# Fitting a helical minibinder to a DUF3168 domain

The starting design is an 87-residue minibinder that lays its second and third helices against a DUF3168 domain-containing protein from Spirochaetales.

Target sequence: MSDNRDLYIEEGITNAVKILLTGRVNELLGESEFQIAPLEFSDRWSAAPAGVGAVAPVLRLSECERAEKERIVRLDAYSLTIRLVIPEGPDSERNAYAYGAVIGKALAEDPTLGGVVDRAVLTAKKYISPKTAFNGEGWEAVFTLRLTTEGMTV

Starting binder sequence: SKKIYKKMDELLDWLKGQPRRVRKQRRRLKKVYDRYKKGGRSKEDSQLIRINLQIILHRVRLPKRLRRIVRKLKKLLKEEEDEDDDD

Folding the sequences together gives this model.
Amino acid sequence: MSDNRDLYIEEGITNAVKILLTGRVNELLGESEFQIAPLEFSDRWSAAPAGVGAVAPVLRLSECERAEKERIVRLDAYSLTIRLVIPEGPDSERNAYAYGAVIGKALAEDPTLGGVVDRAVLTAKKYISPKTAFNGEGWEAVFTLRLTTEGMTV
Amino acid sequence: SKKIYKKMDELLDWLKGQPRRVRKQRRRLKKVYDRYKKGGRSKEDSQLIRINLQIILHRVRLPKRLRRIVRKLKKLLKEEEDEDDDD
């Protein structure tokens, strides 16, 4: 199925980010002094997170305004958010910060996402403390990437 | 594998003779391909190559022979990734 289907650039961008998160980001997390849960994507449905001891990111790609830099070249910009729900516990806040640092480092090492985009930049980090202890919730982190690529033509 | 390298080199060589926008896509593919070779053919780089190849199929008007080469490359890369999937 996937090999026969046309790949739209949005799918390519999303998949390249998934590869970053489960590849280099997880490598860096594993090198940390802290025990920080690796990132996994659930294959399809799960009310539970990805396997025990993993964090399942939620990716959301939204279209940014297109900019025309030259008459014959279009530059497309996308916004992609990565939302993590970090397990509750004494280290939840620190781990939220660690994910942000590691994602930033991995992007700085390869801002083209293996050539899929011209440039990917981490433009925002948002850390959200749990609002109520009654739910046993951990911290949330939302990271925003701005990704630009040359739009060849429609 | 040797088949992947031979076919990739053929594709990259053909793309070199194309207009500037296609050559830009070639440069992106070559960068990840060189990293794949130098980095021990990691699963991550293999997956990124397959994404770049699919983008090329979508964006570049390839002759039939090269379209078949790209599709064969995607298949060969996927097969190696699946063989290395121990977890």

Binder helix 2 makes mostly charged contacts: its K24 pairs with target D118 and E150, its R28 with target D118, and its R35 with target D110. Helix 3 supplies the hydrophobic side chains L48, I51 and I55, which cover a patch that includes target I9, A16, I19 and V116. Binder N52 and R59 hydrogen-bond to the target backbone at G114 and E150, respectively.

All structures and changes in binding described here are computed predictions, unconfirmed by experiment. Each candidate is made from the best design so far, the incumbent, and compared with it.

## The arginines near target D118 and E150

The first candidate, R28I, ranks far worse than the starting design. Binder R28 lies against target G115 and forms a salt bridge with target D118. Isoleucine is short, branched and uncharged, so it probably cannot serve this polar site. The variant has no reliable docked structure, which leaves its new contacts unknown.

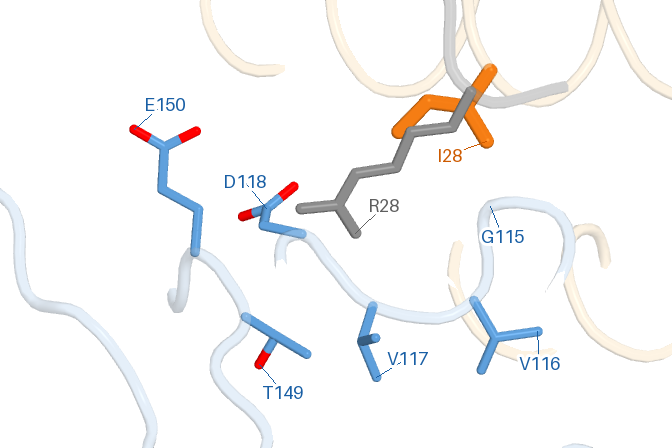
Binder mutation R28I near target G115, D118 and E150, with the old side chain in gray, the new one in orange and target residues in blue. Here and below, any dashes link polar atoms that lie close in one sampled model; some don't hold up in repeat predictions, and the text doesn't count them.

R28H/V32E also underperforms by a wide margin in silico, and its placement on the target is uncertain. Histidine lacks the reach and dependable charge of arginine, while the glutamate adds negative charge where binder V32 only grazed target G114. Either mutation could be responsible.

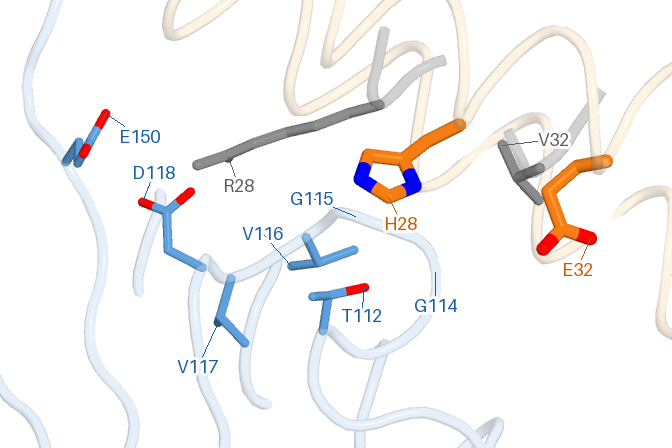
Binder mutations R28H/V32E beside target T112, G114, G115 and D118.

R21Y leaves the ranking essentially unchanged. The tyrosine keeps the arginine's contact with target M152 and also reaches target V73. Among other shifts, binder R59 leaves target M152 and gains a salt bridge with target D76. The rearrangement brings no evident advantage, so the starting design remains the incumbent.

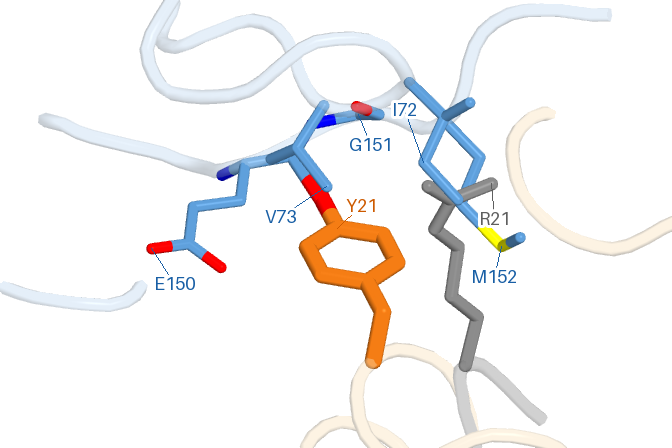
Binder mutation R21Y near target V73 and M152.

The candidate V32Q/R59I/K74H is expected to reduce affinity and is set aside. Isoleucine cannot reproduce the hydrogen bond from the side chain of binder R59 to the backbone of target E150, whereas binder V32 and K74 had little or no contact to lose. That makes position 59 a suspect, but with three mutations and no trustworthy model of the complex, the cause stays open.

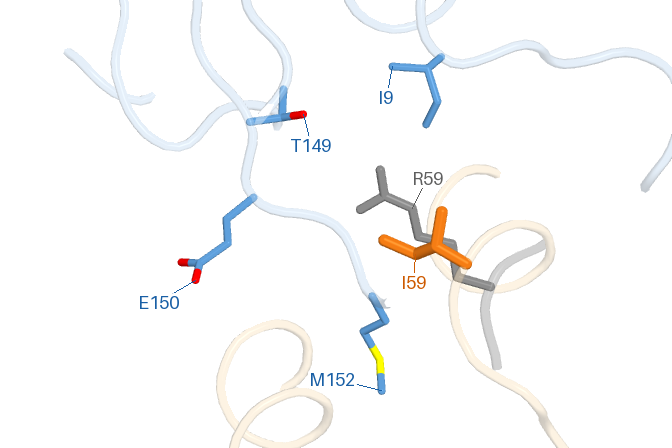
Binder mutation R59I near target I9, E150 and M152.

## The hydrophobic patch and its polar borders

E44Q/L48F/I55V, all in helix 3, ranks far better and becomes the incumbent. Binder F48 retains the leucine's contacts with target A16, I19 and G114 and extends to target L113. The smaller V55 stays on target I9 but gives up target V116. Binder Q44 still touches target I19, and exchanges packing against target G23 for a hydrogen bond to the backbone of target R24.

Unmutated neighbors respond too: binder I51 now meets target A16 and I19, and binder V32 settles against target G114. A larger aromatic group at one position and less bulk two turns away may seat the helix more snugly, although no single mutation can be credited.

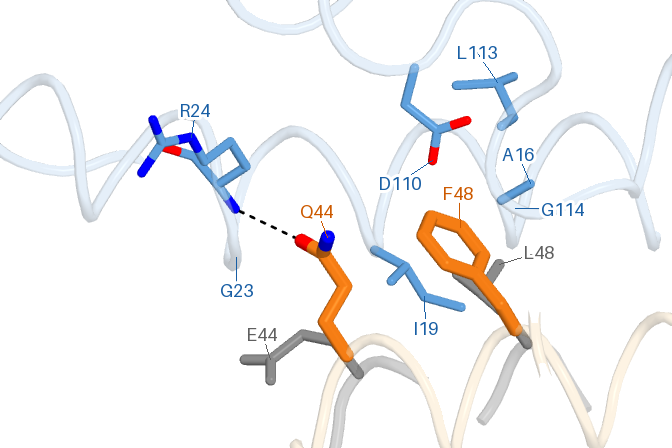
Binder mutations L48F and E44Q among target A16, I19, R24 and L113.

Q25R is expected to enhance affinity further and is carried forward. The glutamine had no stable contact, whereas the arginine hydrogen-bonds to target T149 and the backbone of target V116 and forms a salt bridge with target E150. Binder K24 loses its own bridge to that glutamate, but binder R28 gains contacts with target V117 and D118. Here the gain belongs to one mutation. The likely reason is that a long side chain ending in a guanidinium group can engage backbone oxygen and an acidic side chain at once.

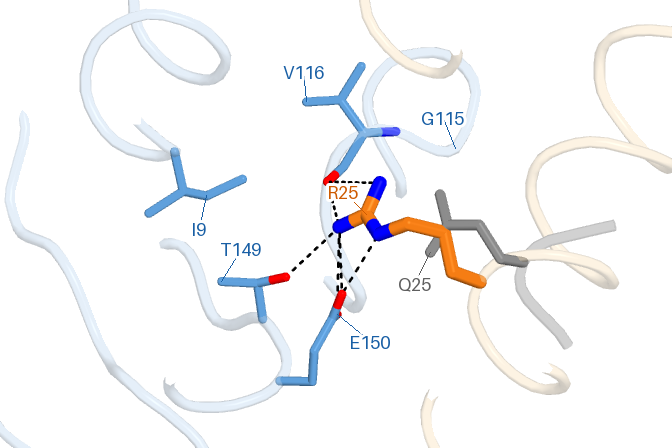
Binder mutation Q25R near target V116, T149 and E150.

R21Y/Q54S/R59N ranks level with the incumbent and is not adopted. Binder Q54 only rested against target L7, while S54 adds hydrogen bonds with the target backbone at R5 and L7. Binder position 21 shifts from target E150 to G151 and M152. Meanwhile, N59 loses the arginine's hold on target E150, whose salt bridges pass from binder R25, R28 and R59 to binder R20 and K24. Gains and losses may cancel, and arginine at position 59 is evidently replaceable in this combination.

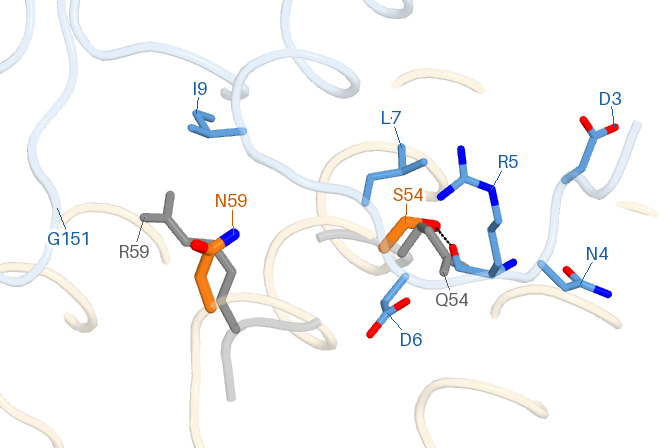
Binder mutations R59N and Q54S near target R5, D6, L7 and I9.

I51V/Q54S outperforms the incumbent in silico and takes its place. Binder V51 keeps the isoleucine's contacts with target G12 and V116 while releasing target N15, A16 and I19. Binder S54 again bonds to the backbone of target R5, and its main chain pairs with that of target L7. Smaller side chains plausibly let this target loop approach the helix, though neither mutation is tested alone.

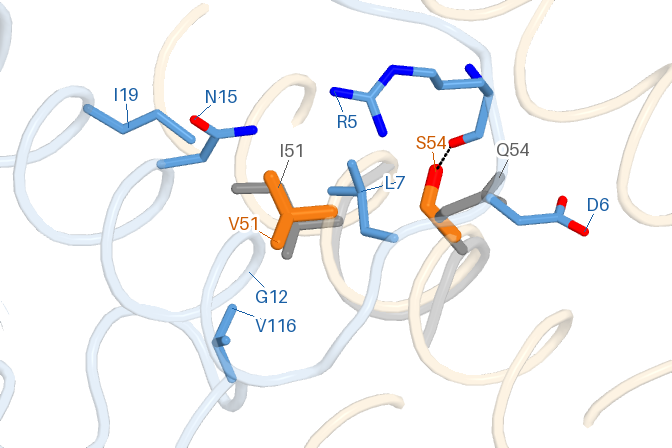
Binder mutations I51V/Q54S beside target R5, L7, G12 and V116.

## The acidic surface and the target's N-terminal loop

R71K, in helix 4, makes no appreciable difference to the ranking and is not kept. The arginine only brushes target D6, and the lysine finds no lasting partner, so little appears to be at stake.

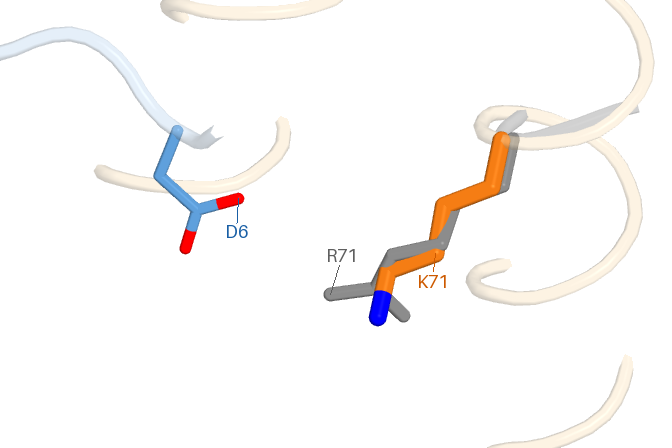
Binder mutation R71K near target D6.

With R21H/R28K/R35V, the design ranks far worse. In the incumbent, binder R28 hydrogen-bonds to the target backbone at G115 and V117 and pairs with target D118 and E150. Lysine retains only the packing on target G115 and the bridge to target D118. Binder V35 loses the arginine's bridge to target D110, and H21 merely skims target M152 where R21 lay against target T153. The mutations are not separated, but the contacts suggest that preserving charge at position 28 does not preserve arginine's hydrogen bonding.

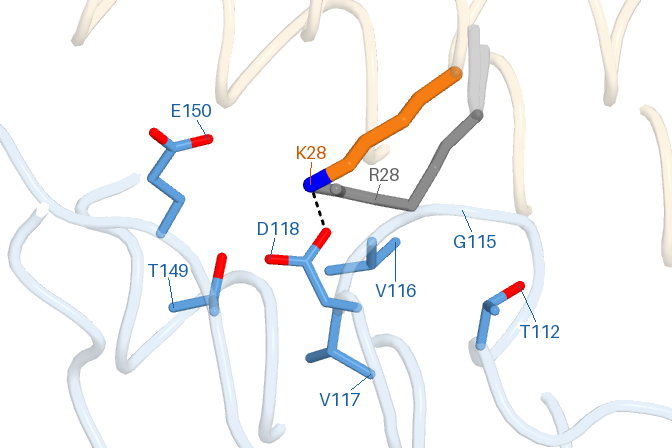
Binder mutation R28K among target G115, V117, D118 and E150.

K37V/H58G underperforms in silico, so the incumbent stands. Binder position 37 has no steady contact with either side chain, but binder H58 rests against target L7 and Y8, and glycine gives up that packing. Glycine also tends to destabilize helices. Position 58 is thus the likelier cause, although valine at 37 could weaken its own helix.

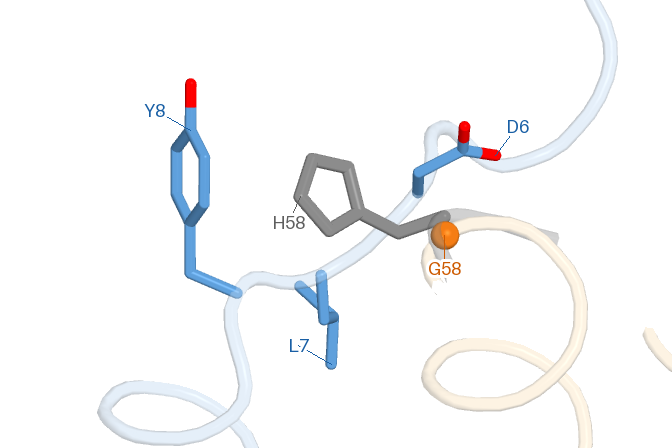
Binder mutation H58G beside target D6, L7 and Y8.

R71V is predicted to leave affinity about where it was and is not retained. The faint contact with target D6 disappears, and binder K74 picks up a hydrogen bond to the backbone of target D3. Together with R71K, this suggests that position 71 needs neither length nor charge.

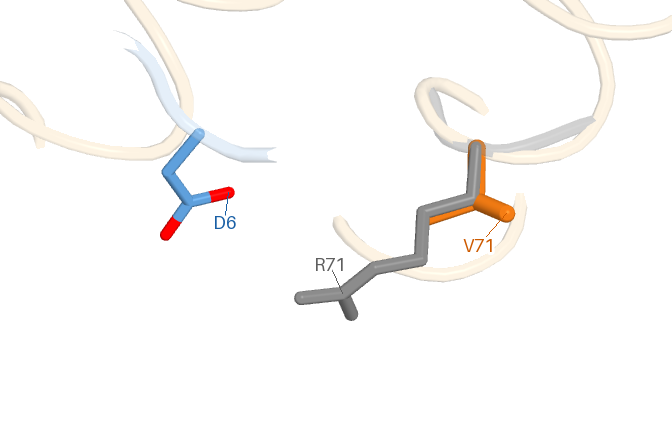
Binder mutation R71V near target D6.

## The ends of helix 3 and the interface rim

R59P is expected to reduce affinity sharply and is discarded. Proline can supply neither the salt bridge nor the hydrogen bond that binder R59 makes with target E150, and no dependable binding geometry emerges. Because asparagine was tolerated here alongside other mutations, the missing arginine may be only part of the explanation. Proline also lacks a backbone NH and may distort helix 3.

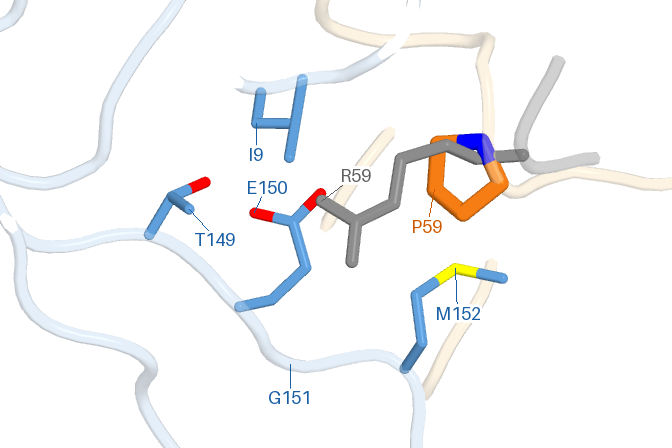
Binder mutation R59P, laid onto the earlier design's pose, near target I9, E150 and M152.

R50M/K78R ranks on a par with the incumbent, which stays. Neither arginine nor methionine at binder position 50 engages the target consistently. Binder R78, unlike the lysine it replaces, hydrogen-bonds to the backbone of target D3, as binder K74 now does. These added bonds bring no clear benefit, perhaps because the end of the target chain is mobile.

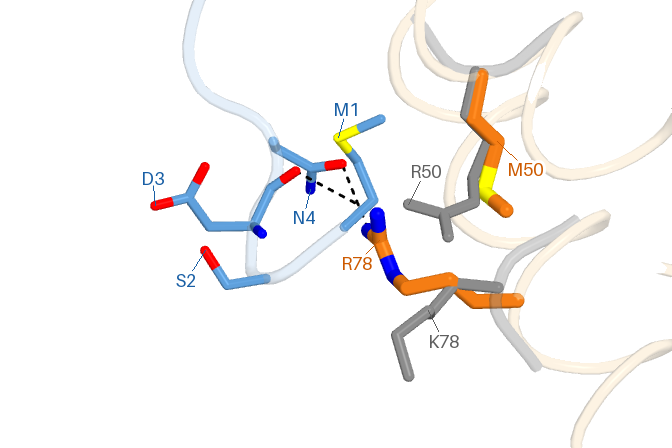
Binder mutations R50M/K78R with target M1, S2, D3 and N4.

For Q44Y, the ranking is again about the same, and glutamine is retained. Tyrosine keeps the contact with target I19 and trades the hydrogen bond to target R24 for packing against target G23. Binder R28 also loses its bridge to target D118, which suggests that its value does not rest on that pairing alone.

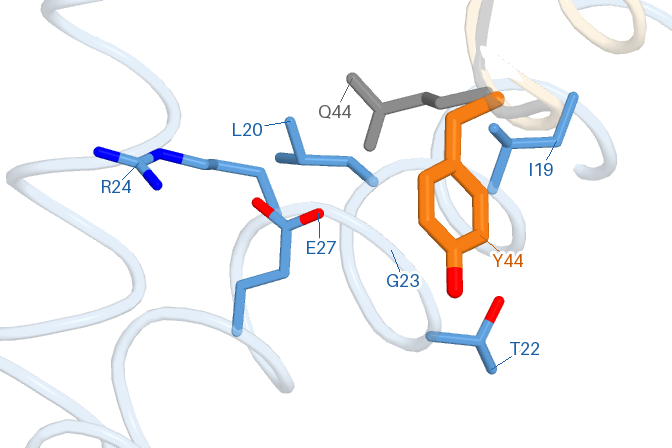
Binder mutation Q44Y near target I19, G23 and R24.

## The interface as a whole

The best design carries Q25R/E44Q/L48F/I51V/Q54S/I55V. It ranks far better than the starting design, and its interface is predicted with confidence.

Final binder sequence: SKKIYKKMDELLDWLKGQPRRVRKRRRRLKKVYDRYKKGGRSKQDSQFIRVNLSVILHRVRLPKRLRRIVRKLKKLLKEEEDEDDDD

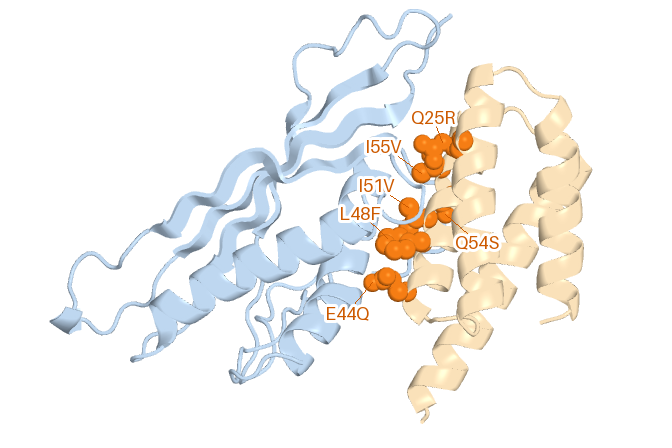
The final complex, with the target in pale blue, the binder in pale orange and side chains that differ from the start as orange spheres.

On binder helix 2, the predictions favor arginine at positions 25 and 28, where it can reach both the backbone of the target's G115–V117 loop and the nearby acidic side chains. Binder R35 extends this charged face to target D110.

On helix 3, they favor a combination of aromatic F48 over target A16, I19 and L113, compact valines at 51 and 55, and a small serine at 54 beside the target's N-terminal loop. Binder N52 and R59 supply hydrogen bonds to the target backbone, and the ring of binder H58 covers target L7 and Y8. Position 44 accepts glutamine or tyrosine, and the mutations tried at binder positions 50, 71 and 78 matter little.

The predictions disfavor replacing binder R28 and placing proline at 59. With less certainty, because those mutations came in groups, they also argue against isoleucine at 59, glycine at 58 and removing the positive charge at 35.